# Side Chains Against a Deaminase: One Minibinder, Variant by Variant

The target was a nucleoside deaminase from an unclassified *Streptomyces*, possibly one domain of a longer protein.

Target sequence: MAAVRAGALGAAEARRWLATAVAEARAGLAEGGIPIGAALYGADGTLLGRGRNRRVQDGDPSVHAETAAFRAAGRQRSYRGTTMVTTLSPCWYCSGLVRQFGISRVVIGEAETFHGGHDWLAEHGVEIVLLDDTECAAMMRTFIAERPELWHEDIGHD

The binder was a minibinder of 86 residues.

Starting binder sequence: SLSSENLSPEERERLKREAREQLEEAIEFLRENADLMEEQFARQAIELLEEYLDGLDNRGYSPAVVLSFIRYMEEVIAEDMEEHNQ

Computed backbone of the complex, before any changes:
């Protein structure tokens, strides 16, 4: 039996949802933080929560955009059929969160500046929508060029 | 540059005024044209732009970063309206 897919997601809807994550990333950048944003959408397309990386703002490396969005969504009875939207490919930490709670789809702004765990997620039945958004990629490239030490710290490189 | 800290105080204030004006115009446009776009999107876009206005006025958000986001949102709004009215 093939895995049950989340409902169809049109290009316009994916773009709208990505814009919410971009808003979070840009706000993070405006605050001096790492510009990664995320949002979680319910099976019915309702925005459940959104968030941004807060390593710098809160001094808390465990607050990734995806974990912040997940926490902001509050307790859900089930995450089946939900979509995690993120401006950047999720790392192993956040890919684990997606897999652990059965989030059905991940929409990714870009995987150019960082290629995380989305191949592993796809292998385990999570629908991956990679948008190759030029704004998301440009935002991260600029940040990495200007603050490489912060980025290396966030991805566990020396 | 990610930083607007290299701007003179006068340039920073000018960009702040421009950013505020563009945010207010975008919010007004969304309110006046909400029936021409997807309902949840219109409400959420207004909320996001209002948060940026608060960030600009009260939390030291860089005007350059705000202006860049407005340009991005204008593109998304235009795309949504095209899709909604087909």

Every structure and every outcome in this talk was computed, and no experiment stands behind any of them.

## 1. Gln40 to Met and Glu47 to Asn

The first variant changed two residues of the binder's second helix, Gln40 to Met and Glu47 to Asn. Predicted affinity fell by a large margin, so the parent sequence stayed as it was. In the parent, the side chain of Gln40 hydrogen-bonded to the backbone of the target's Gly45, and Glu47 formed a salt bridge with the target's Arg50. Met40 and Asn47 made no lasting contact with the target. A likely reason is that neither replacement could supply the lost polar or charged partner, though the two losses can't be weighed separately.

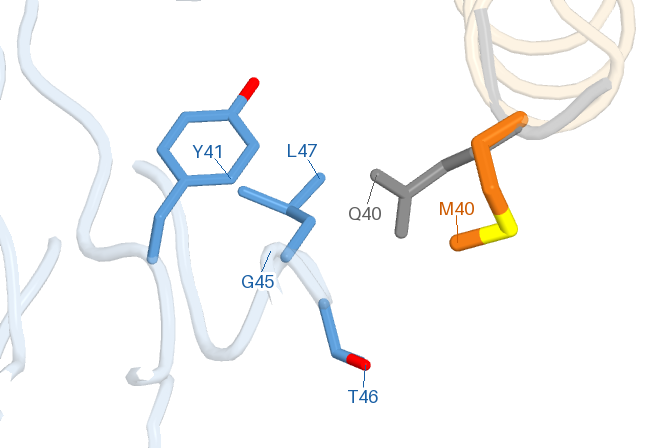
Close-up of Gln40 to Met, with the old side chain in gray, the new one in orange and the target's Tyr41, Gly45, Thr46 and Leu47 in blue. Here and below, any dashes link polar atoms that lie close in one sampled model; the text goes by what most predictions agree on, which may be fewer bonds.

## 2. Glu51 to Gln and Ser68 to Trp

Next came Glu51 to Gln on helix 2 and Ser68 to Trp on helix 3. This variant underperformed the parent sequence in silico, again by a wide margin. Glu51 had paired with the target's Arg50 while sitting near the target's Glu24, a like charge. Ser68 had hydrogen-bonded to the target's Arg26. The variant's predicted placement was too uncertain for its new contacts to be read. Gln51 is neutral and Trp68 far bulkier than serine, so a lost charge pair or a clash may have contributed.

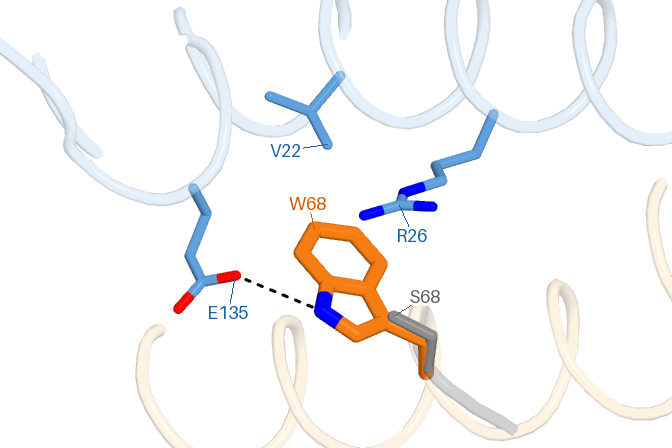
Close-up of Ser68 to Trp, with the target's Val22, Arg26 and Glu135.

## 3. Ser3 to Lys and Asp80 to Lys

Two lysines came in together: Ser3 to Lys in the N-terminal loop, and Asp80 to Lys on helix 3. Computed binding went down sharply. Ser3 had made no lasting contact with the target, whereas Asp80 had held a salt bridge with the target's Arg16. The model gave no trustworthy placement for the new side chains. Still, a lysine at position 80 would bring positive charge towards an arginine, which probably counted against the variant.

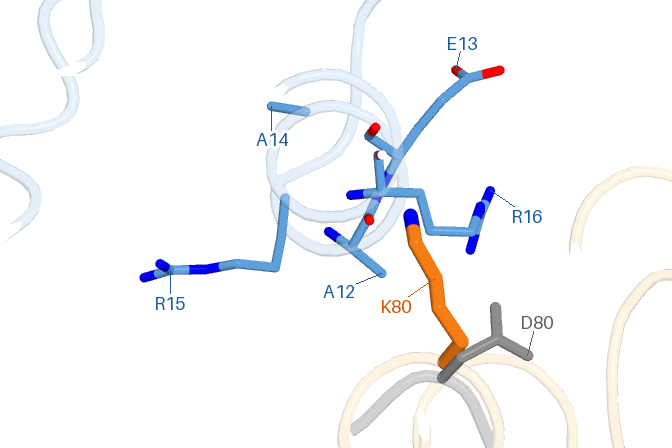
Close-up of Asp80 to Lys, the variant laid onto the earlier design's pose, with the target's Ala12, Glu13, Ala14, Arg15 and Arg16.

## 4. Met73 to Phe and Asp80 to His

Both mutations here lay on helix 3: Met73 to Phe, and Asp80 to His. Predicted affinity was much lower than for the parent sequence. Met73 had made only slight contact with the target's Ala19, while Asp80 was again the residue paired with the target's Arg16. With no reliable interface predicted, the contacts don't settle which mutation did the harm. Histidine lacks aspartate's negative charge, so the loss of that pairing is a reasonable suspicion.

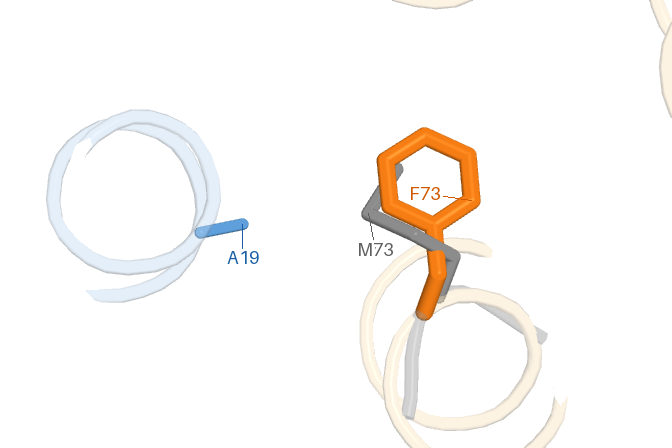
Close-up of Met73 to Phe, the variant laid onto the earlier design's pose, with the target's Ala19.

## 5. Leu2 to Arg and Gln44 to Met

The fifth variant joined Leu2 to Arg, in the N-terminal loop, with Gln44 to Met on helix 2. Predicted affinity was essentially unchanged, and the parent sequence was kept. Leu2 had rested against the target's Leu29 and Thr142; Arg2 found no steady partner. Gln44 had touched the target's Leu47, and Met44 shifted to the target's Thr20 instead. One contact was lost and another exchanged, at little predicted cost. Perhaps neither original contact contributed much, although opposing effects could also have cancelled.

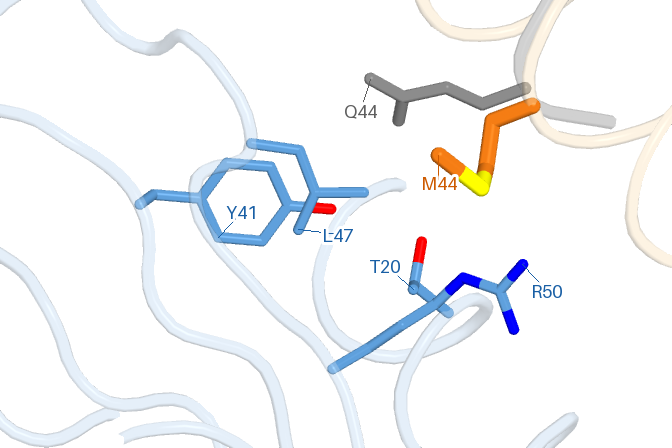
Close-up of Gln44 to Met, with the target's Thr20, Tyr41, Leu47 and Arg50.

## 6. Glu51 to Lys and Glu79 to Asn

This variant altered two glutamates, Glu51 to Lys on helix 2 and Glu79 to Asn on helix 3. In silico it fell far short of the parent sequence. Glu51 had formed a salt bridge with the target's Arg50, and Glu79 had formed one with the target's Arg15. No dependable arrangement was predicted for the replacements. Lysine reverses the charge at 51 and asparagine removes it at 79, so both pairings were probably weakened or lost. The share of each remains unknown.

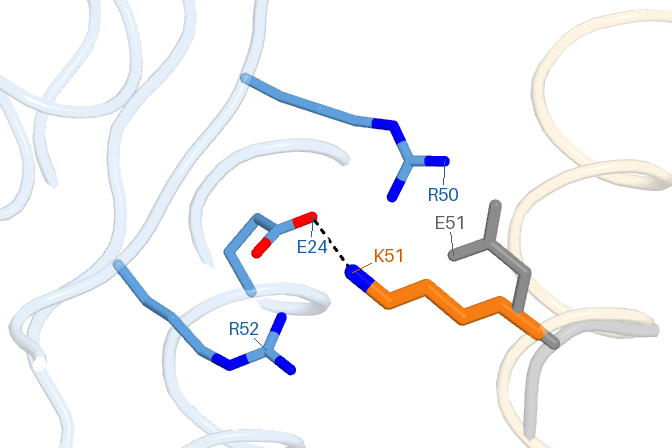
Close-up of Glu51 to Lys, with the target's Glu24, Arg50 and Arg52.

## 7. Glu38 to Asp and Gln44 to Glu

Here Glu38, in the loop before helix 2, became Asp, and Gln44 on that helix became Glu. The variant outperformed the parent sequence in silico and replaced it, so Asp38 and Glu44 were carried forward. Glu38 had lain against the target's Arg16 without a salt bridge; Asp38 kept the contact and added one. Glu44 still touched the target's Leu47, as Gln44 had. Elsewhere, the binder's Phe69 lost its contact with the target's Val22. The new charge pair at 38 plausibly helped, but the variant doesn't separate it from the change at 44.

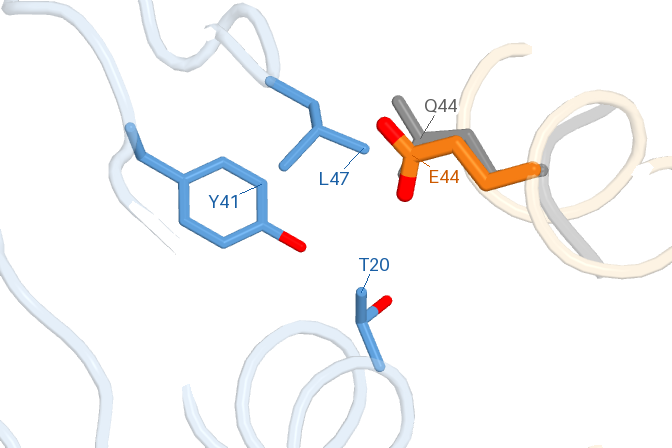
Close-up of Gln44 to Glu, with the target's Thr20, Tyr41 and Leu47.

## 8. Glu44 to Lys and Ser62 to Met

Against the new parent sequence, Glu44 on helix 2 was changed to Lys, and Ser62, in the loop leading to helix 3, to Met. Predicted affinity dropped steeply. Glu44 had rested against the target's Leu47, and Ser62 had lightly touched the target's Ala30. Neither replacement could be placed with confidence. Lysine reverses the charge at 44 and methionine is much larger than serine at 62, so either might have disturbed the fit, but the contacts offer no verdict.

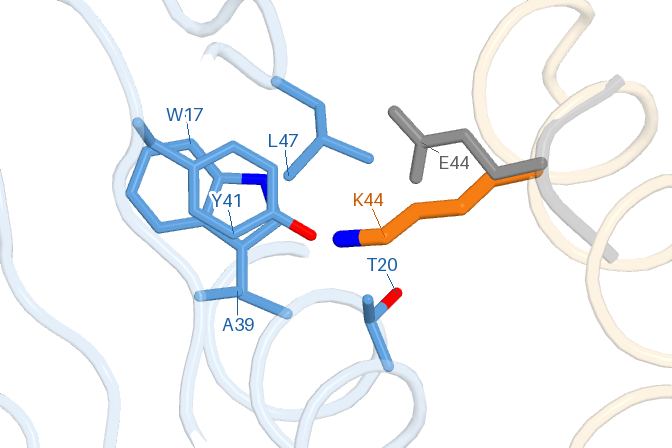
Close-up of Glu44 to Lys, the variant laid onto the earlier design's pose, with the target's Trp17, Thr20, Ala39, Tyr41 and Leu47.

## 9. Leu2 to Trp and Glu75 to Arg

Position 2 in the N-terminal loop came up again, this time as Leu2 to Trp, together with Glu75 to Arg on helix 3. Predicted affinity rose, and both mutations entered the parent sequence. Leu2 had been touching the target's Leu29. Trp2 kept that contact and also reached the target's Thr142, Phe143 and Glu146. Glu75 had lacked a steady partner, while Arg75 formed a salt bridge with the target's Glu135. A broader aromatic surface and a new opposite-charge pair both look favorable, though their contributions were not isolated.

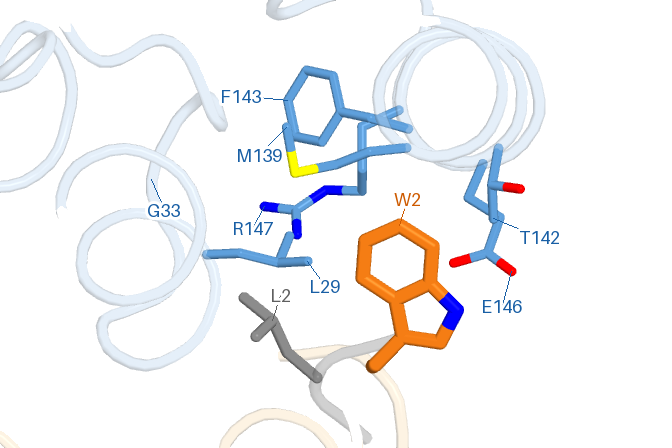
Close-up of Leu2 to Trp, with the target's Leu29, Gly33, Met139, Thr142, Phe143, Glu146 and Arg147.

## 10. Glu47 to Asp and Arg75 to Glu

One mutation in this variant was a reversal: Arg75 on helix 3 went back to Glu, while Glu47 on helix 2 became Asp. Computed binding went down, plainly though less drastically than in many earlier variants, and the parent sequence kept Glu47 and Arg75. In that parent's model, Glu47 only grazed the target's Arg50, and Asp47 made no steady contact at all. Glu75 lost the salt bridge that Arg75 had held with the target's Glu135. That loss probably mattered, since glutamate carries the same charge as its former partner, but the shorter side chain at 47 may have added to it.

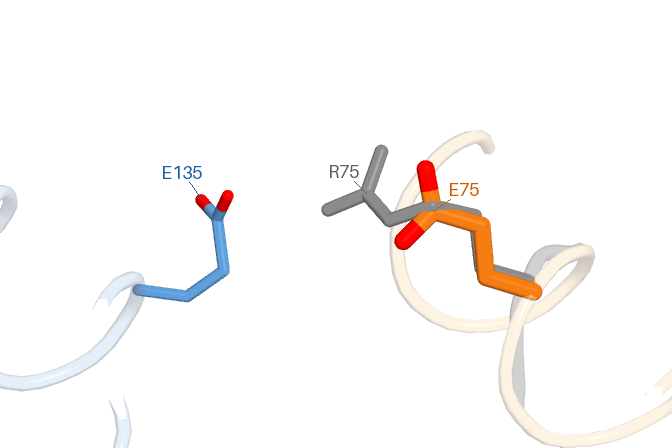
Close-up of Arg75 to Glu, with the target's Glu135.

## 11. Met73 to Gln and Asp80 to Val

Helix 3 changed at two familiar positions, Met73 to Gln and Asp80 to Val. The result was a large fall in predicted affinity. Gln73 kept the same slight contact with the target's Ala19 that Met73 had made. Asp80 had both touched the target's Arg16 and formed a salt bridge with it; Val80 kept the touch but not the salt bridge. The binder's Asp38 also lost its close contact with Arg16. The missing charge at 80 is the likelier explanation, given how little changed at 73.

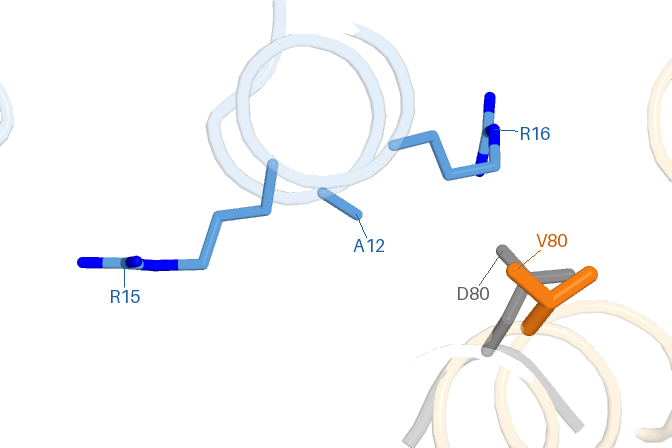
Close-up of Asp80 to Val, with the target's Ala12, Arg15 and Arg16.

## 12. Ser62 to Asn and Phe69 to Glu

Now Ser62, in the loop before helix 3, was changed to Asn, and Phe69, on that helix, to Glu. This variant scored higher than the parent sequence in predicted affinity, and Asn62 and Glu69 were carried forward. At 62, the hydrogen bond between the binder's backbone and that of the target's Ala30 was present before and after. At 69, Phe had lain against the target's Ala23 and Arg26. Glu69 kept both contacts and added a salt bridge with Arg26, which probably helped. Elsewhere, the binder's Phe41 gained contact with the target's Ala19, while Ser68 lost its hydrogen bond to Arg26.

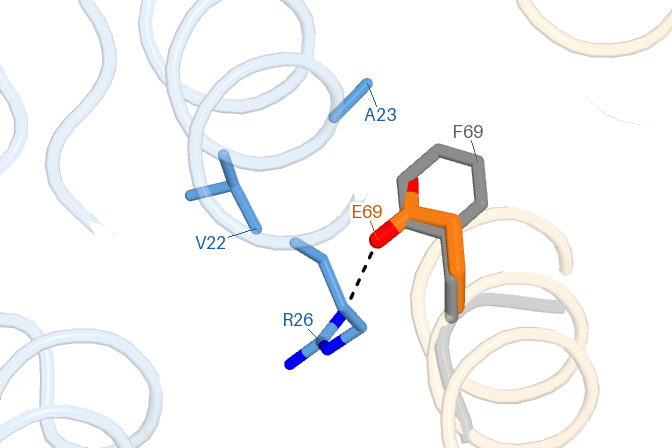
Close-up of Phe69 to Glu, with the target's Val22, Ala23 and Arg26.

## 13. Glu44 to Asn and Tyr61 to Ser

Glu44 on helix 2 became Asn, and Tyr61, in the loop between helices 2 and 3, became Ser. In silico the variant trailed the parent sequence badly. Asn44 still touched the target's Leu47. Tyr61, however, had lain against the target's Ala27, Ala30 and Glu31 and hydrogen-bonded to Glu31 and Arg52; Ser61 kept only a faint contact with Ala30. The binder's Gln40 also lost its hydrogen bond to Gly45, and Phe41 its contact with Ala19. Serine is small and has no aromatic ring, so the loss at 61 seems the more telling one, without clearing Asn44.

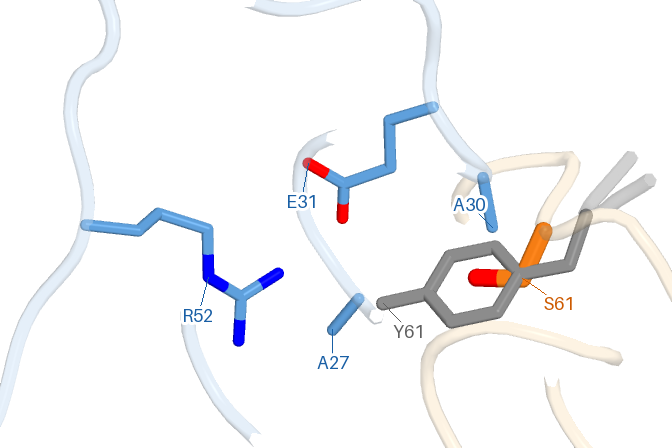
Close-up of Tyr61 to Ser, with the target's Ala27, Ala30, Glu31 and Arg52.

## 14. Glu44 to Asn and Asp80 to Asn

The same Glu44 to Asn mutation returned on helix 2, now alongside Asp80 to Asn on helix 3. Predicted affinity was again far lower. Before the change, Glu44 touched the target's Leu47, and Asp80 both contacted the target's Arg16 and formed a salt bridge with it. The variant's interface could not be predicted reliably. Asparagine is close to aspartate in size but carries no charge, which makes the lost pairing at 80 a plausible cause; Asn44 may have contributed as well.

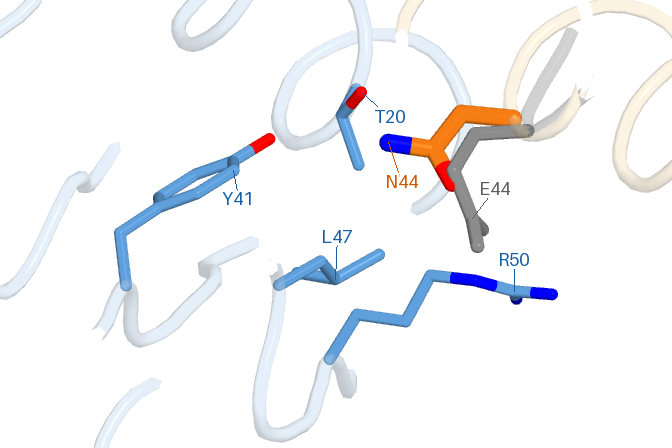
Close-up of Glu44 to Asn, the variant laid onto the earlier design's pose, with the target's Thr20, Tyr41, Leu47 and Arg50.

## 15. Phe41 to Arg and Arg75 to Val

An arginine arrived on helix 2 as another left helix 3: Phe41 to Arg, and Arg75 to Val. Computed binding went down by a wide margin. Phe41 had rested against the target's Arg16 and Ala19, and Arg75 had paired with the target's Glu135. No firm contacts emerged for either replacement. Arg41 would place positive charge near Arg16, and Val75 cannot form a salt bridge, so both changes probably worked against the interface.

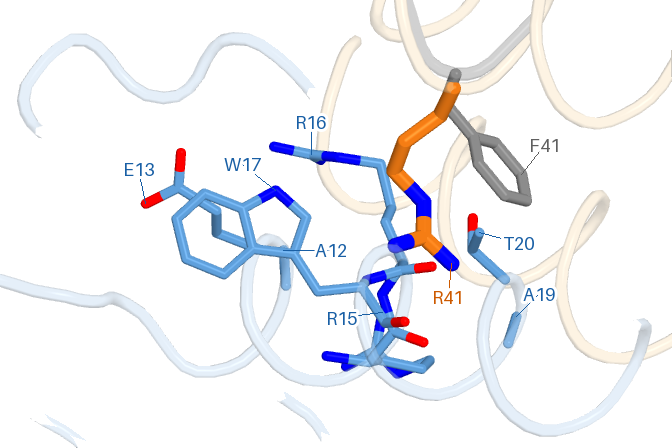
Close-up of Phe41 to Arg, the variant laid onto the earlier design's pose, with the target's Ala12, Glu13, Arg15, Arg16, Trp17, Ala19 and Thr20.

## 16. Tyr61 to Val and Asp80 to Tyr

Tyr61, in the loop between the helices, was replaced by Val, and Asp80 on helix 3 by Tyr. The variant underperformed heavily in silico. Tyr61 had combined contacts to the target's Ala27, Ala30 and Glu31 with hydrogen bonds to Glu31 and Arg52, while Asp80 had its salt bridge with Arg16. The prediction was too unsure to show what replaced them. Valine cannot form side-chain hydrogen bonds and tyrosine lacks aspartate's charge, so each probably gave something up.

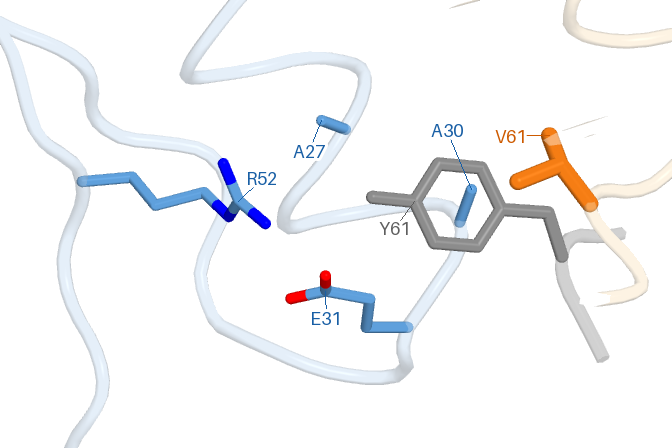
Close-up of Tyr61 to Val, with the target's Ala27, Ala30, Glu31 and Arg52.

## 17. Tyr72 to Leu and Glu79 to Tyr

Two more helix 3 residues changed, Tyr72 to Leu and Glu79 to Tyr. Predicted affinity fell a long way below that of the parent sequence. Tyr72 had lain against the target's Ala19, Val22 and Glu135, and Glu79 had contacted the target's Arg15 and formed a salt bridge with it. The new contacts could not be assigned with any confidence. Tyr79 has no negative charge to offer Arg15, a likely handicap, while the smaller, non-aromatic Leu72 may also have cost contact.

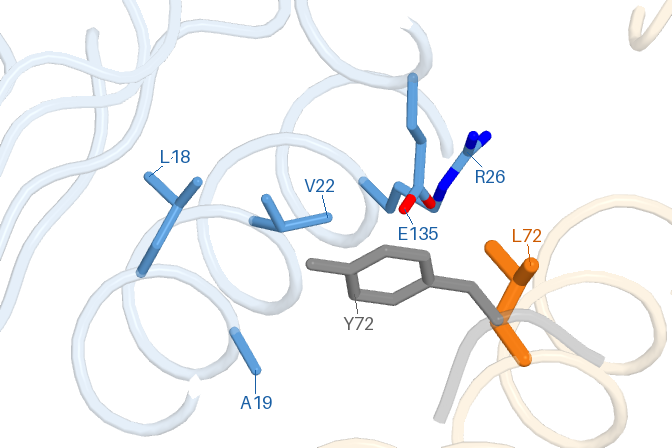
Close-up of Tyr72 to Leu, with the target's Leu18, Ala19, Val22, Arg26 and Glu135.

## 18. Gln40 to Pro and Glu47 to Arg

Helix 2 was changed at Gln40 to Pro and Glu47 to Arg. This variant, too, had far lower predicted affinity, and the parent sequence stood. The side chain of Gln40 had hydrogen-bonded to the backbone of the target's Gly45 and Leu47; Pro40 made no steady contact. Glu47 had paired with the target's Arg50, whereas Arg47 sat close to that same arginine, and this clash of like charges probably hurt. The binder's Tyr72 gained a hydrogen bond to the target's Asp133 and Glu83 a contact with Ala12, but Phe41 lost Ala19 and Asp80 its close contact with Arg16.

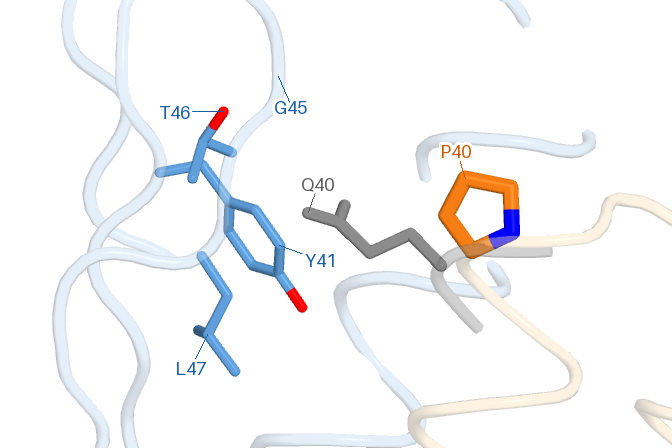
Close-up of Gln40 to Pro, with the target's Tyr41, Gly45, Thr46 and Leu47.

## The final design

The best design overall was therefore the parent sequence left by the Asn62 and Glu69 variant. It differed from the start by Trp2, Asp38, Glu44, Asn62, Glu69 and Arg75, and its predicted affinity was far higher than that of the starting binder.

Final binder sequence: SWSSENLSPEERERLKREAREQLEEAIEFLRENADLMDEQFAREAIELLEEYLDGLDNRGYNPAVVLSEIRYMERVIAEDMEEHNQ

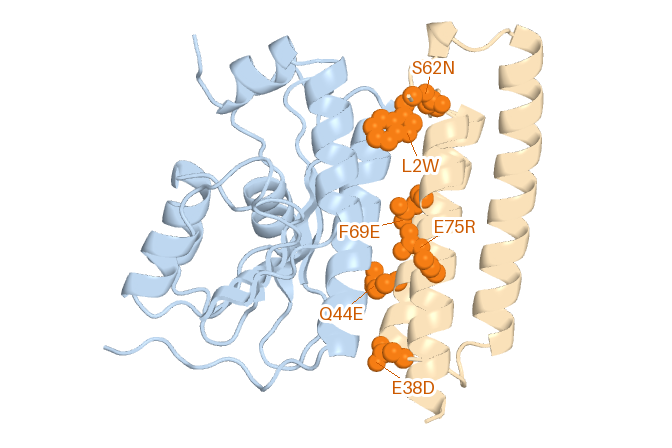
The whole final complex, with the target in pale blue, the binder in pale orange and the side chains that differ from the start as orange spheres.

## What this target wants from a binder

The predictions favored a binder that answered the target's arginines with negative charge. Asp38 and Asp80 met Arg16, Glu79 and Glu83 met Arg15, Glu47 and Glu51 met Arg50, and Glu69 met Arg26. Position 80 gave the most consistent hint: Lys, His, Val, Asn and Tyr all accompanied large predicted losses, though always beside a second mutation. Neutral or positive replacements at 47, 51 and 79 fared badly too, also in company. Near the target's Glu135 the preference was reversed, with Arg75 favored over Glu or Val.

Aromatic side chains appeared to suit the surfaces around Ala19 and Ala27. Phe41, Tyr61 and Tyr72 all lay there, and variants replacing them lost heavily, though never through those mutations alone. Trp2 was part of an improvement where Arg2 had brought no change. Gln40, with its side chain hydrogen-bonded to the target's backbone, was poorly replaced by Met or Pro. At position 44, Glu came with a gain and Met with no change, while Lys and Asn came with losses, for reasons the contacts don't explain.

Leu48, Tyr52 and Val65 also contributed predicted contacts but were never varied, so their importance remains untested. What the predictions advise avoiding is positive charge facing Arg16 or Arg50, the loss of negative charge opposite the arginines, and the loss of Tyr61's ring and hydrogen bonds.